Sequence changes in a minibinder against a Spirochaetota S24-family peptidase domain

The binder covers a largely hydrophobic patch of β-strands on the target, a peptidase S24/S26A/S26B/S26C domain-containing protein from Spirochaetota, and extends onto nearby loops and short helices. The starting design, an 84-residue minibinder, lays two helices on this surface and pairs a short strand with an exposed strand edge. All structures and binding outcomes here are predictions, with no measured affinities behind them.

Target sequence: MEKETGFPSPAQGYEAKGIDLNELLIKNPAAMYFMEMASREMLMKGVFPESLLLVDRSRPPRPGALVVIRHCGEFLCREMRLRDRSVVFTNGEDEIVPEPDTEVFGTVSAVIRRL

Starting binder: MLSAKEILEELVDLAIEKYKDDPEIKKLLEEFKKNGPKYVAEEDGFDPPKGKEDVEVYFEFKGIEESKKKKIVAILIEIIKELQ

Predicted starting complex, target first:
């Protein structure tokens, strides 16, 4: 498909998964952070170690979203789910029940991996 | 860790190529690349328990004025959008 005047293409050895980023360019680039996925905990959700994460602190998380949380002093990447009107954070195998100091740091808006 | 850093640096290189004919933006991106995103394995106050595999490393745009950071981030998001 053809509109590549000077633009990179997926064939350049990257896989980039995420939500539609057009709205992010309109709203708040300053709330965006780049992070590294350092663990294998999210393999069942297709997030591989050494992936680059684009994390948006300006967007409230929604059920089903990938999020970075701070939980028990650690930054973790998880999927947010609802359970009986409460929130849990899952990697597809286990669920984390938030504690009073658990914080959603931001929503993962893109996951970029070198192929 | 270096793999995510390398990905970010390659995104910056793609942005420099995209904006090679705009001297002000090219200079901004080259300055950012030179001063660099800081790779941080442990941020202040992080001391994860031993044996945990969920330690995540993040990058911080240190030494960059906020207005320049906004412009750089917007450009990098454009590049990422093109990879989708």
């Amino acid at each position: 498909m053809e509109k590549e005047t000077g633009f990179p293409s997926p064939a350049q050895g990257y896989e980039a998964k995420g939500i539609d980023l057009n709205e992010l360019l309109i709203k708040n680039p300053a709330a965006m952070y780049f992070m590294e996925m350092a663990s294998r905990e999210m393999l069942m959700k297709g997030v591989f170690p050494e992936s680059l994460l684009l994390v948006d602190r300006s967007r409230p998380p929604r059920p089903g979203a990938l999020v970075v949380i701070r939980h028990c002093g650690e930054f973790l990447c998880r999927e947010m789910r609802l359970r009986d009107r409460s929130v849990v954070f899952t990697n597809g195998e286990d669920e984390i029940v938030p504690e009073p100091d658990t914080e959603v740091f931001g929503t993962v808006s893109a996951v970029i991996r070198r192929l | 860790m270096l793999s995510a850093k390398e990905i970010l640096e390659e995104l910056v290189d793609l942005a420099i190529e995209k904006y090679k004919d705009d001297p002000e933006i090219k200079k901004l991106l080259e300055e950012f690349k030179k001063n660099g995103p800081k790779y941080v394995a442990e941020e202040d106050g992080f001391d994860p328990p031993k044996g945990k595999e969920d330690v995540e490393v993040y990058f911080e745009f240190k030494g960059i004025e906020e207005s320049k950071k906004k412009k750089i981030v917007a450009i990098l998001i454009e590049i990422i959008k093109e990879l989708q």

Every mutation is in the binder. Each variant is made from and compared with the parent sequence, meaning the best design at that point.

1. Valine 55 to lysine gives a better predicted binder. Both side chains at this loop position only graze target Ala38, so direct contacts do not explain the gain. Elsewhere, binder Ala4 gains a backbone hydrogen bond to target Glu50 and binder Glu56 meets target Met37, while binder Asp54 lets go of target Ser39 and Glu41. This variant becomes the parent sequence.

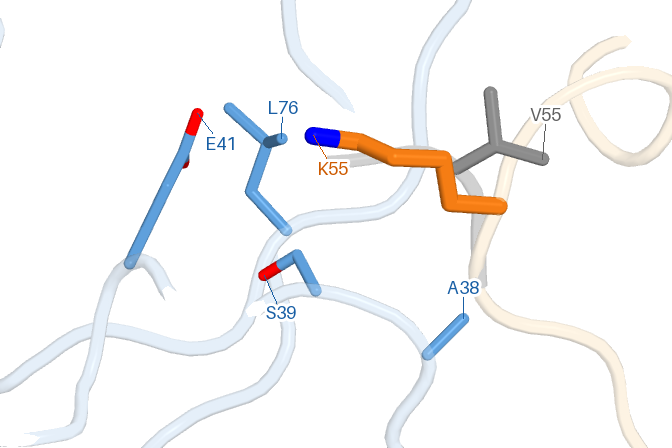
Valine 55 to lysine near target Ala38, Ser39, Glu41 and Leu76, with the old side chain in gray, the new one in orange and target residues in blue. These views use one predicted model apiece and draw its polar contacts as dashes; some don't hold up in repeat predictions, and the text doesn't count them.

2. Leucine 11 to tryptophan, glutamate 56 to glutamine and phenylalanine 61 to tyrosine are together disfavored by the calculation. In the first helix, Trp11 reaches target Tyr14, Phe34, Leu52 and Ile112, far more than leucine does. However, the binder shifts, and Tyr61 nearly loses target Phe34. On the strand, Gln56 trades hydrogen bonds to the target backbone at Ala38 and Ser39 for one at Phe75. The bulky indole may gain its contacts by displacing others.

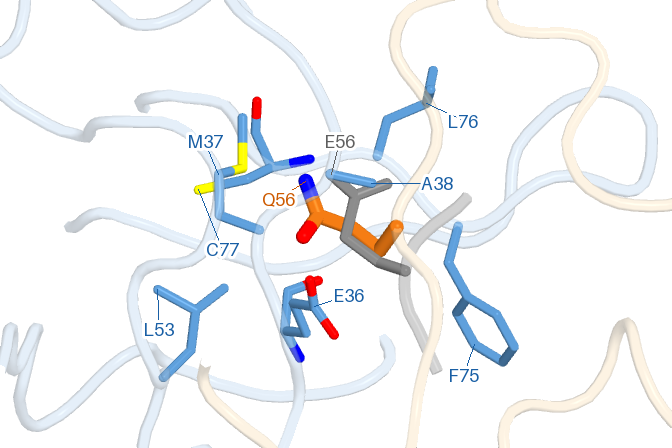
Glutamate 56 to glutamine among target Met37, Ala38, Phe75, Leu76 and Cys77.

3. Glutamate 42 to tyrosine leaves predicted binding essentially unchanged. Neither residue at this loop position touches the target consistently, so the aromatic ring has no apparent partner. The parent sequence stays.

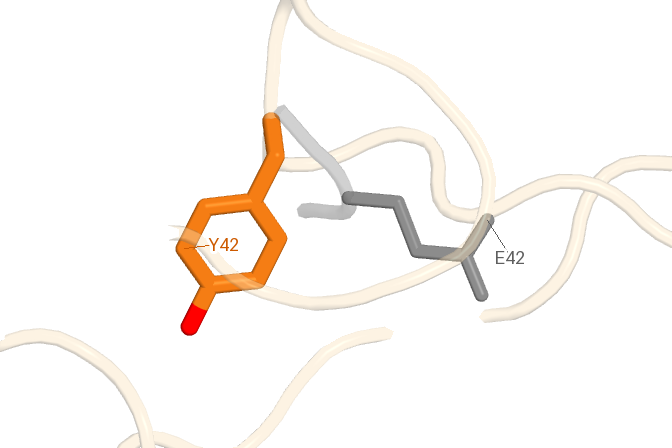
Glutamate 42 to tyrosine, with the old binder laid onto the new pose and no target residue close enough to draw.

4. With leucine 8 to alanine and glutamate 10 to lysine, the modelled interface deteriorates sharply, and the binder cannot be placed reliably. In the parent's first helix, Leu8 rests on target Phe34 and Leu52, while Glu10 hydrogen-bonds to target Tyr14 and forms a salt bridge with Arg114. Alanine probably leaves a hydrophobic gap, and lysine would face a like charge. Either could account for the loss.

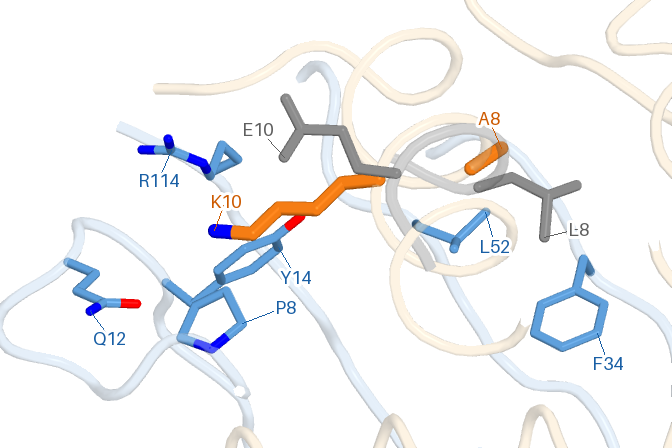
Leucine 8 to alanine and glutamate 10 to lysine, laid onto the earlier pose near target Tyr14, Phe34, Leu52 and Arg114.

5. Aspartate 54 to tyrosine with isoleucine 77 to alanine is expected to reduce affinity greatly. Loop position 54 has no lasting target contact in either form. Ile77, in the third helix, lies against target Leu25, Met32 and Leu54, none of which alanine holds. Binder Val57 and Phe59 also lose their backbone hydrogen bonds to the target strand. Removal of a hydrophobic anchor is the likelier cause, though it is not isolated.

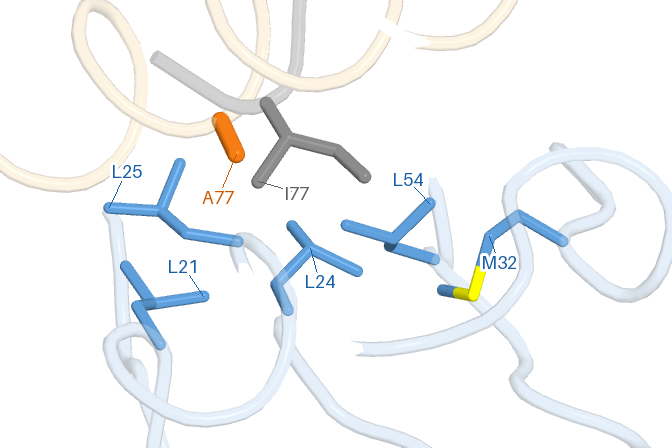
Isoleucine 77 to alanine beside target Leu21, Leu24, Leu25, Met32 and Leu54.

6. Glutamate 10 to arginine, lysine 55 to arginine and isoleucine 80 to glutamine make a much poorer predicted binder, with no dependable binding arrangement. Position 10 again turns positive where it had paired with target Arg114. Ile80, in the third helix, covers target Phe34 and Ile112, a nonpolar surface likely to suit an amide poorly. The replacement of Lys55, which has little contact in this parent, is harder to judge.

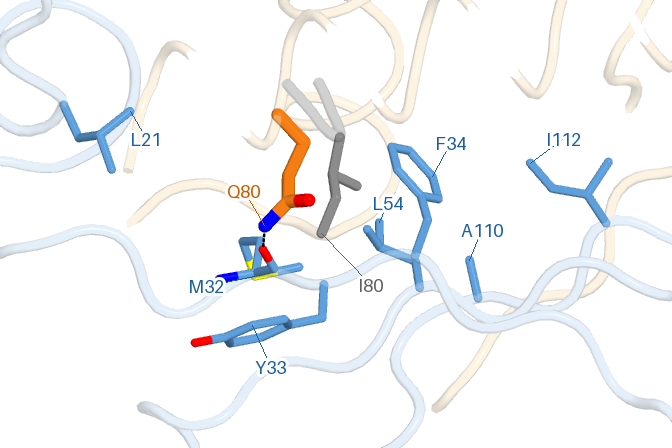
Isoleucine 80 to glutamine near target Leu21, Phe34, Leu54 and Ile112.

7. Serine 3 to tryptophan plus isoleucine 7 to threonine is expected to hurt. Near the binder's N-terminus, Trp3 leans on target Glu50, which serine only brushes, but binder Ala4 loses its hydrogen bond there. In the first helix, Ile7 spans target Leu52, Ile112, Arg113 and Arg114. Thr7 keeps only Leu52 of these and picks up Tyr14, suggesting that a smaller, polar side chain underfills the site.

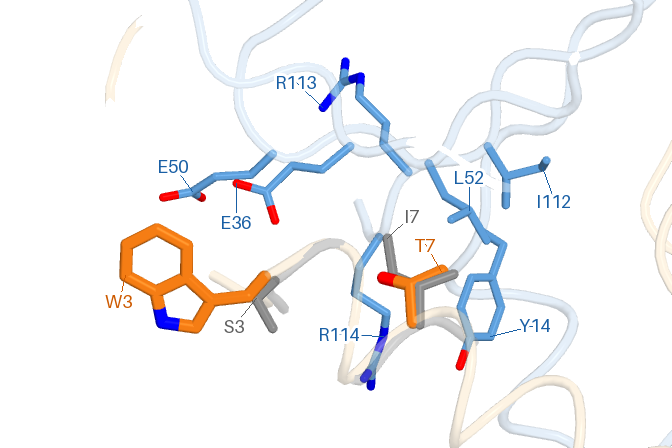
Serine 3 to tryptophan and isoleucine 7 to threonine, with target Glu50, Leu52, Ile112 and Arg114.

8. Tyrosine 39 to valine, glutamate 53 to glycine and isoleucine 80 to asparagine are strongly disfavored by the calculation, which finds no convincing placement. Valine cannot make the hydrogen bond from the loop residue Tyr39 to target Glu36. Glu53 has no regular target partner, although glycine may loosen its loop. Ile80 again gives way to an amide, consistent with a need for hydrophobic cover over target Phe34 and Ile112.

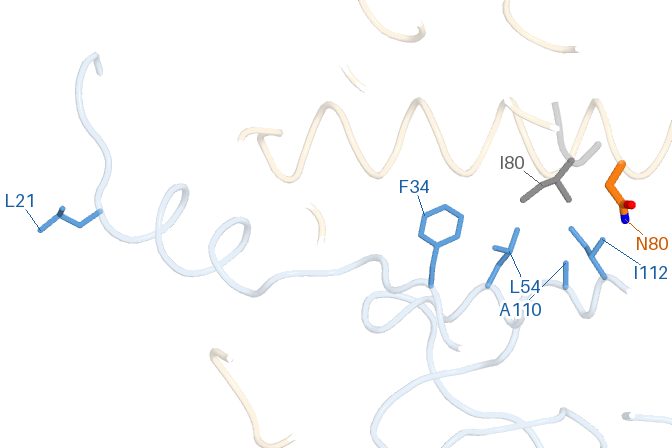
Isoleucine 80 to asparagine near target Leu21, Phe34, Leu54 and Ile112.

9. Glycine 51 to leucine, lysine 55 to arginine and valine 57 to glutamate yield a poorer predicted binder. Loop position 51 stays clear of the target, and Arg55 only skims target Arg70 and Phe75. The clearest change is on the strand, where Val57 pairs with the backbone of target Glu36 and Glu57 does not. Repulsion between the glutamates, or glutamate's weaker preference for strands, may be responsible.

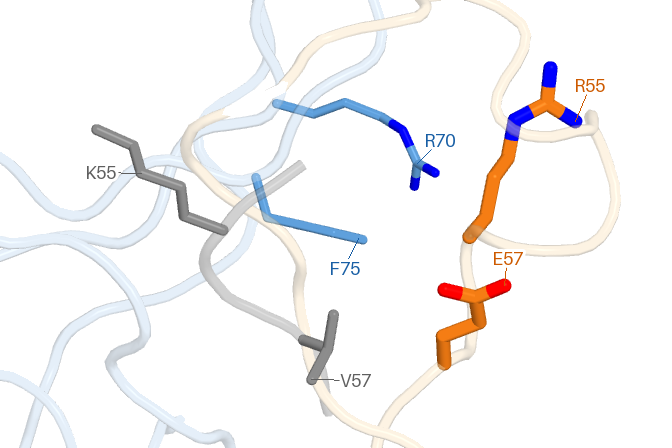
Lysine 55 to arginine and valine 57 to glutamate, with the old binder laid onto the new pose near target Arg70 and Phe75.

10. When leucine 14 to methionine, glutamate 56 to leucine and tyrosine 58 to phenylalanine are combined, the modelled interface improves. On the strand, Leu56 gives up glutamate's hydrogen bonds but nestles among target Met35, Met37, Val68, Phe75, Leu76 and Cys77. Phe58 retains target Tyr33 and Met35 and adds Phe75 and Phe105. In the first helix, Met14 exchanges target Pro8 for Phe7, Pro10 and Tyr14. Binder Lys55 now also bonds to the backbone of target Ala38 and lies against Glu41. Nonpolar strand residues plausibly suit this hydrophobic pocket, but the contributions cannot be separated. All three mutations are carried forward.

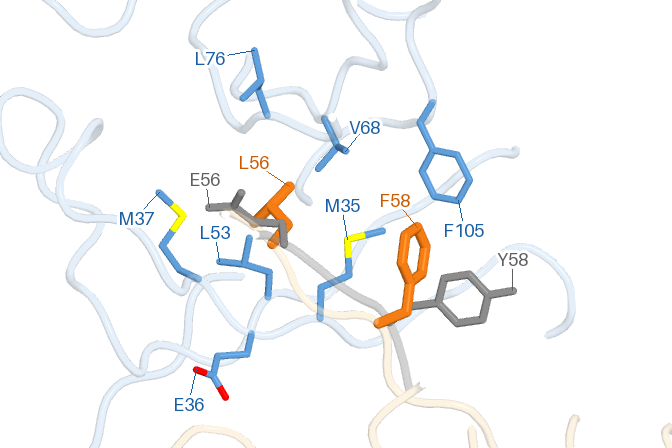
Glutamate 56 to leucine and tyrosine 58 to phenylalanine among target Met35, Met37, Val68, Leu76 and Phe105.

11. Alanine 4 to tryptophan, phenylalanine 61 to asparagine and lysine 81 to threonine are expected to hurt severely, and the binder's position becomes uncertain. At the start of the first helix, Ala4 fits against target Glu36 and Leu52 and bonds to the backbone of Glu50, probably leaving little room for an indole. The other mutations remove a loop ring from target Phe34 and a third-helix side chain that hydrogen-bonds to target Asn22.

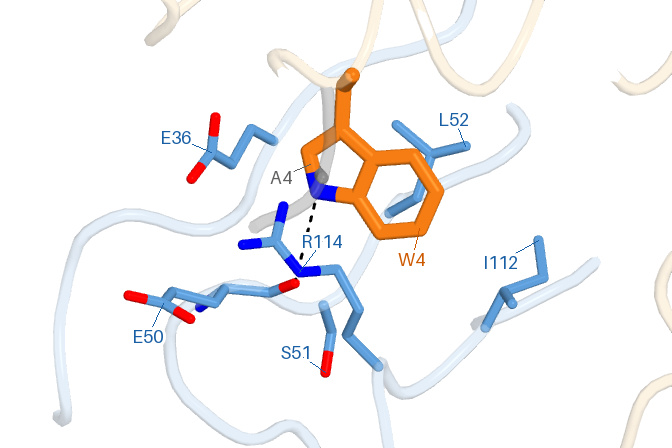
Alanine 4 to tryptophan beside target Glu36, Glu50, Ser51 and Leu52.

12. Glutamate 43 to arginine with aspartate 54 to asparagine is favored by the calculation. Both are loop positions: 43 remains away from the target, and 54 is only marginally in touch with target Ala38 before and after. Contacts do not explain the result, although less negative charge might help near target Glu41 and Glu74. The pair enters the parent sequence.

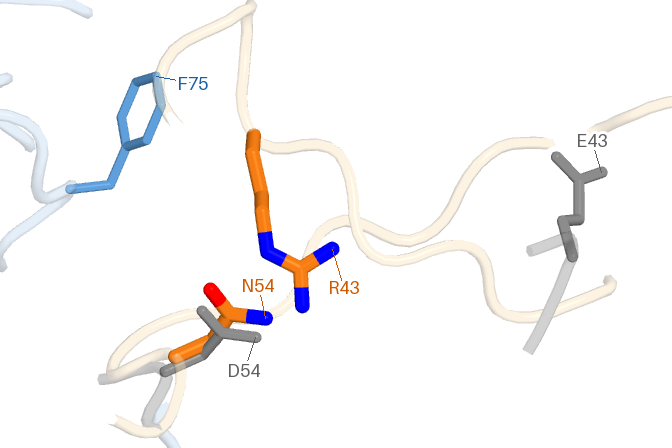
Glutamate 43 to arginine and aspartate 54 to asparagine, with target Phe75.

13. Glutamate 42 to tyrosine, now in the updated parent sequence, makes no appreciable difference to the prediction. The position again lacks a persistent target contact. Binder Lys70 regains a contact with target Ala30 without evident benefit, and the mutation is not kept.

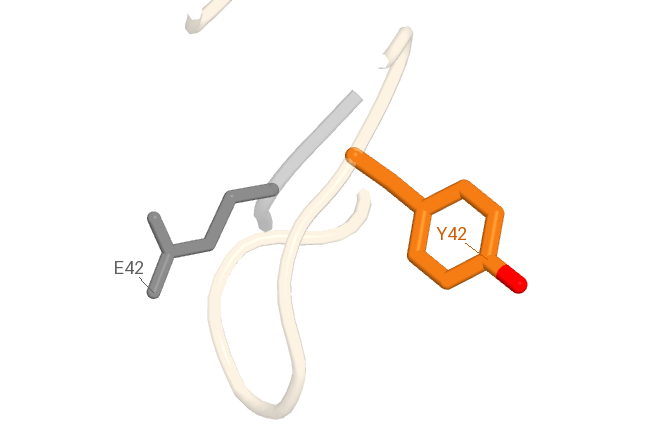
Glutamate 42 to tyrosine, with no target residue near enough to be shown.

14. Lysine 55 to tryptophan and phenylalanine 58 to valine are expected to reduce affinity substantially. In this parent, Lys55 forms salt bridges with target Glu41 and Glu74 and a backbone hydrogen bond with Ala38. Tryptophan loses these and hardly meets the surface. Val58 keeps target Met35 but no longer reaches Tyr33, Phe75 or Phe105. The loss of charge pairing and of aromatic packing may both contribute.

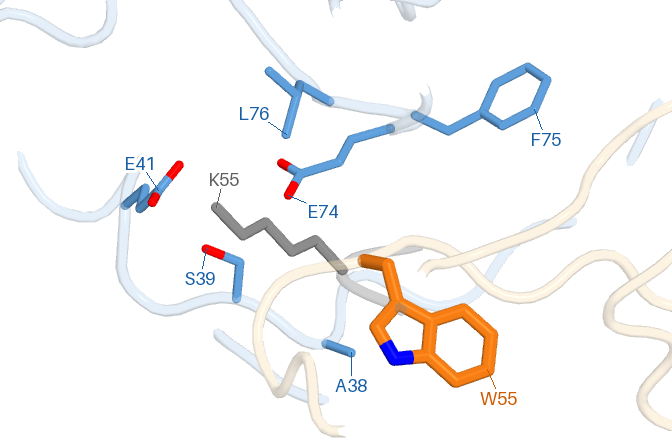
Lysine 55 to tryptophan near target Ala38, Ser39, Glu41 and Glu74.

15. After serine 3 to valine and leucine 76 to isoleucine, the modelled interface deteriorates. Val3 gains contacts with target Glu36 and Glu50, but binder Ala4 loses its backbone bond to Glu50, and binder Leu2 and Ile7 leave target Arg114. In the third helix, binder residue 76 touches target Phe34 in either form. The N-terminus may be seated less well, or β-branched isoleucine may suit the helix less.

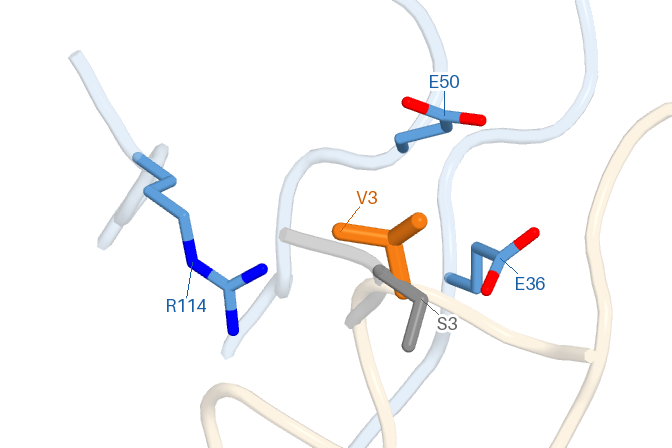
Serine 3 to valine near target Glu36, Glu50 and Arg114.

16. Phenylalanine 59 to threonine together with leucine 83 to valine produces a far poorer predicted binder. Just past the strand, Thr59 preserves the backbone pairing with target Phe34 and adds a hydrogen bond, but loses the ring's contacts with target Met35, Glu36 and Leu52. At the end of the third helix, Val83 no longer covers target Tyr14 and Ala16. The added bond apparently cannot repay the lost packing.

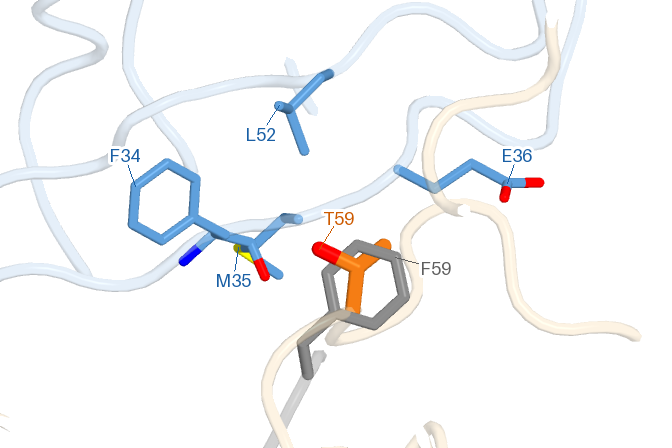
Phenylalanine 59 to threonine against target Phe34, Met35, Glu36 and Leu52.

17. Glutamate 10 to leucine, aspartate 44 to proline and phenylalanine 61 to tryptophan are disfavored by the calculation. Leu10 still touches target Tyr14 but can form neither the hydrogen bond to it nor the salt bridge with Arg114. Loop position 44 stays off the target, and Trp61 contacts target Phe34 as phenylalanine does. The missing polar interactions are the most visible explanation, though proline may also strain the loop.

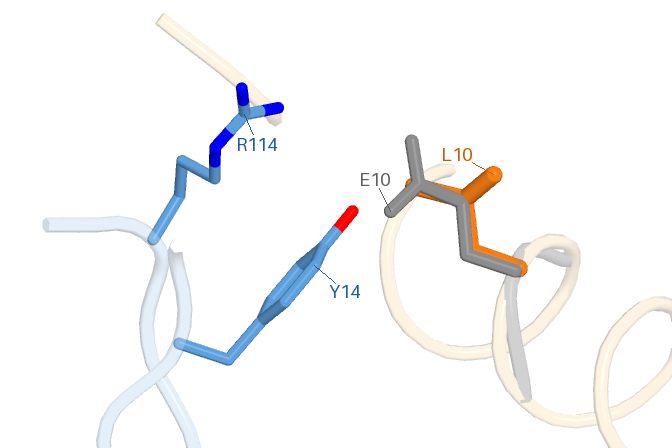
Glutamate 10 to leucine beside target Tyr14 and Arg114.

The best design overall is variant 12, a far better predicted binder than the start, with a confidently modelled interface. Its new residues are Met14, Arg43, Asn54, Lys55, Leu56 and Phe58.

Final binder: MLSAKEILEELVDMAIEKYKDDPEIKKLLEEFKKNGPKYVAERDGFDPPKGKENKLVFFEFKGIEESKKKKIVAILIEIIKELQ

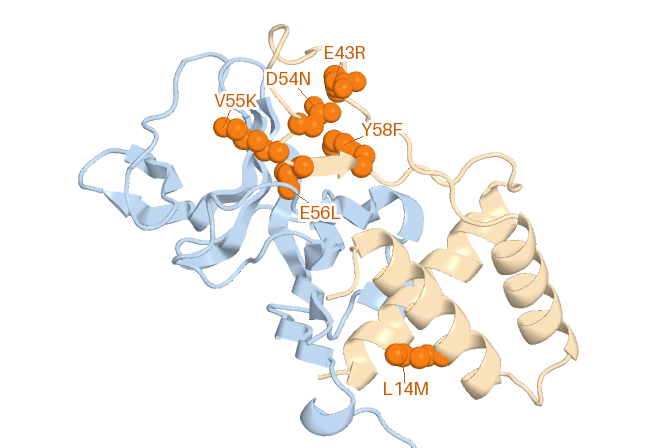
The final complex, with the target in pale blue, the binder in pale orange and side chains that differ from the start as orange spheres.

The predictions favor hydrophobic packing on both sides of a paired strand, although most positions are tested only in combination. On one side, binder Ile7, Leu8, Phe59, Phe61, Ile77 and Ile80 cover the surface around target Phe34, Leu52, Leu54 and Ile112, with Leu83 on target Tyr14. On the other, binder Leu56 and Phe58 fill the pocket around target Met35, Met37, Phe75 and Phe105. Between them, binder Val57 and Phe59 pair with the backbone of target Glu36 and Phe34. At the margins, the favored designs match charges, with binder Glu10 at target Arg114 and binder Lys55 at target Glu41 and Glu74.

The calculations argue against smaller or more polar residues at the hydrophobic anchors, loss of the acid at binder position 10, and glutamate at 57. Tryptophan at binder position 4, 11 or 55 appears only in disfavored variants, and tyrosine at the noncontacting position 42 brings no predicted gain.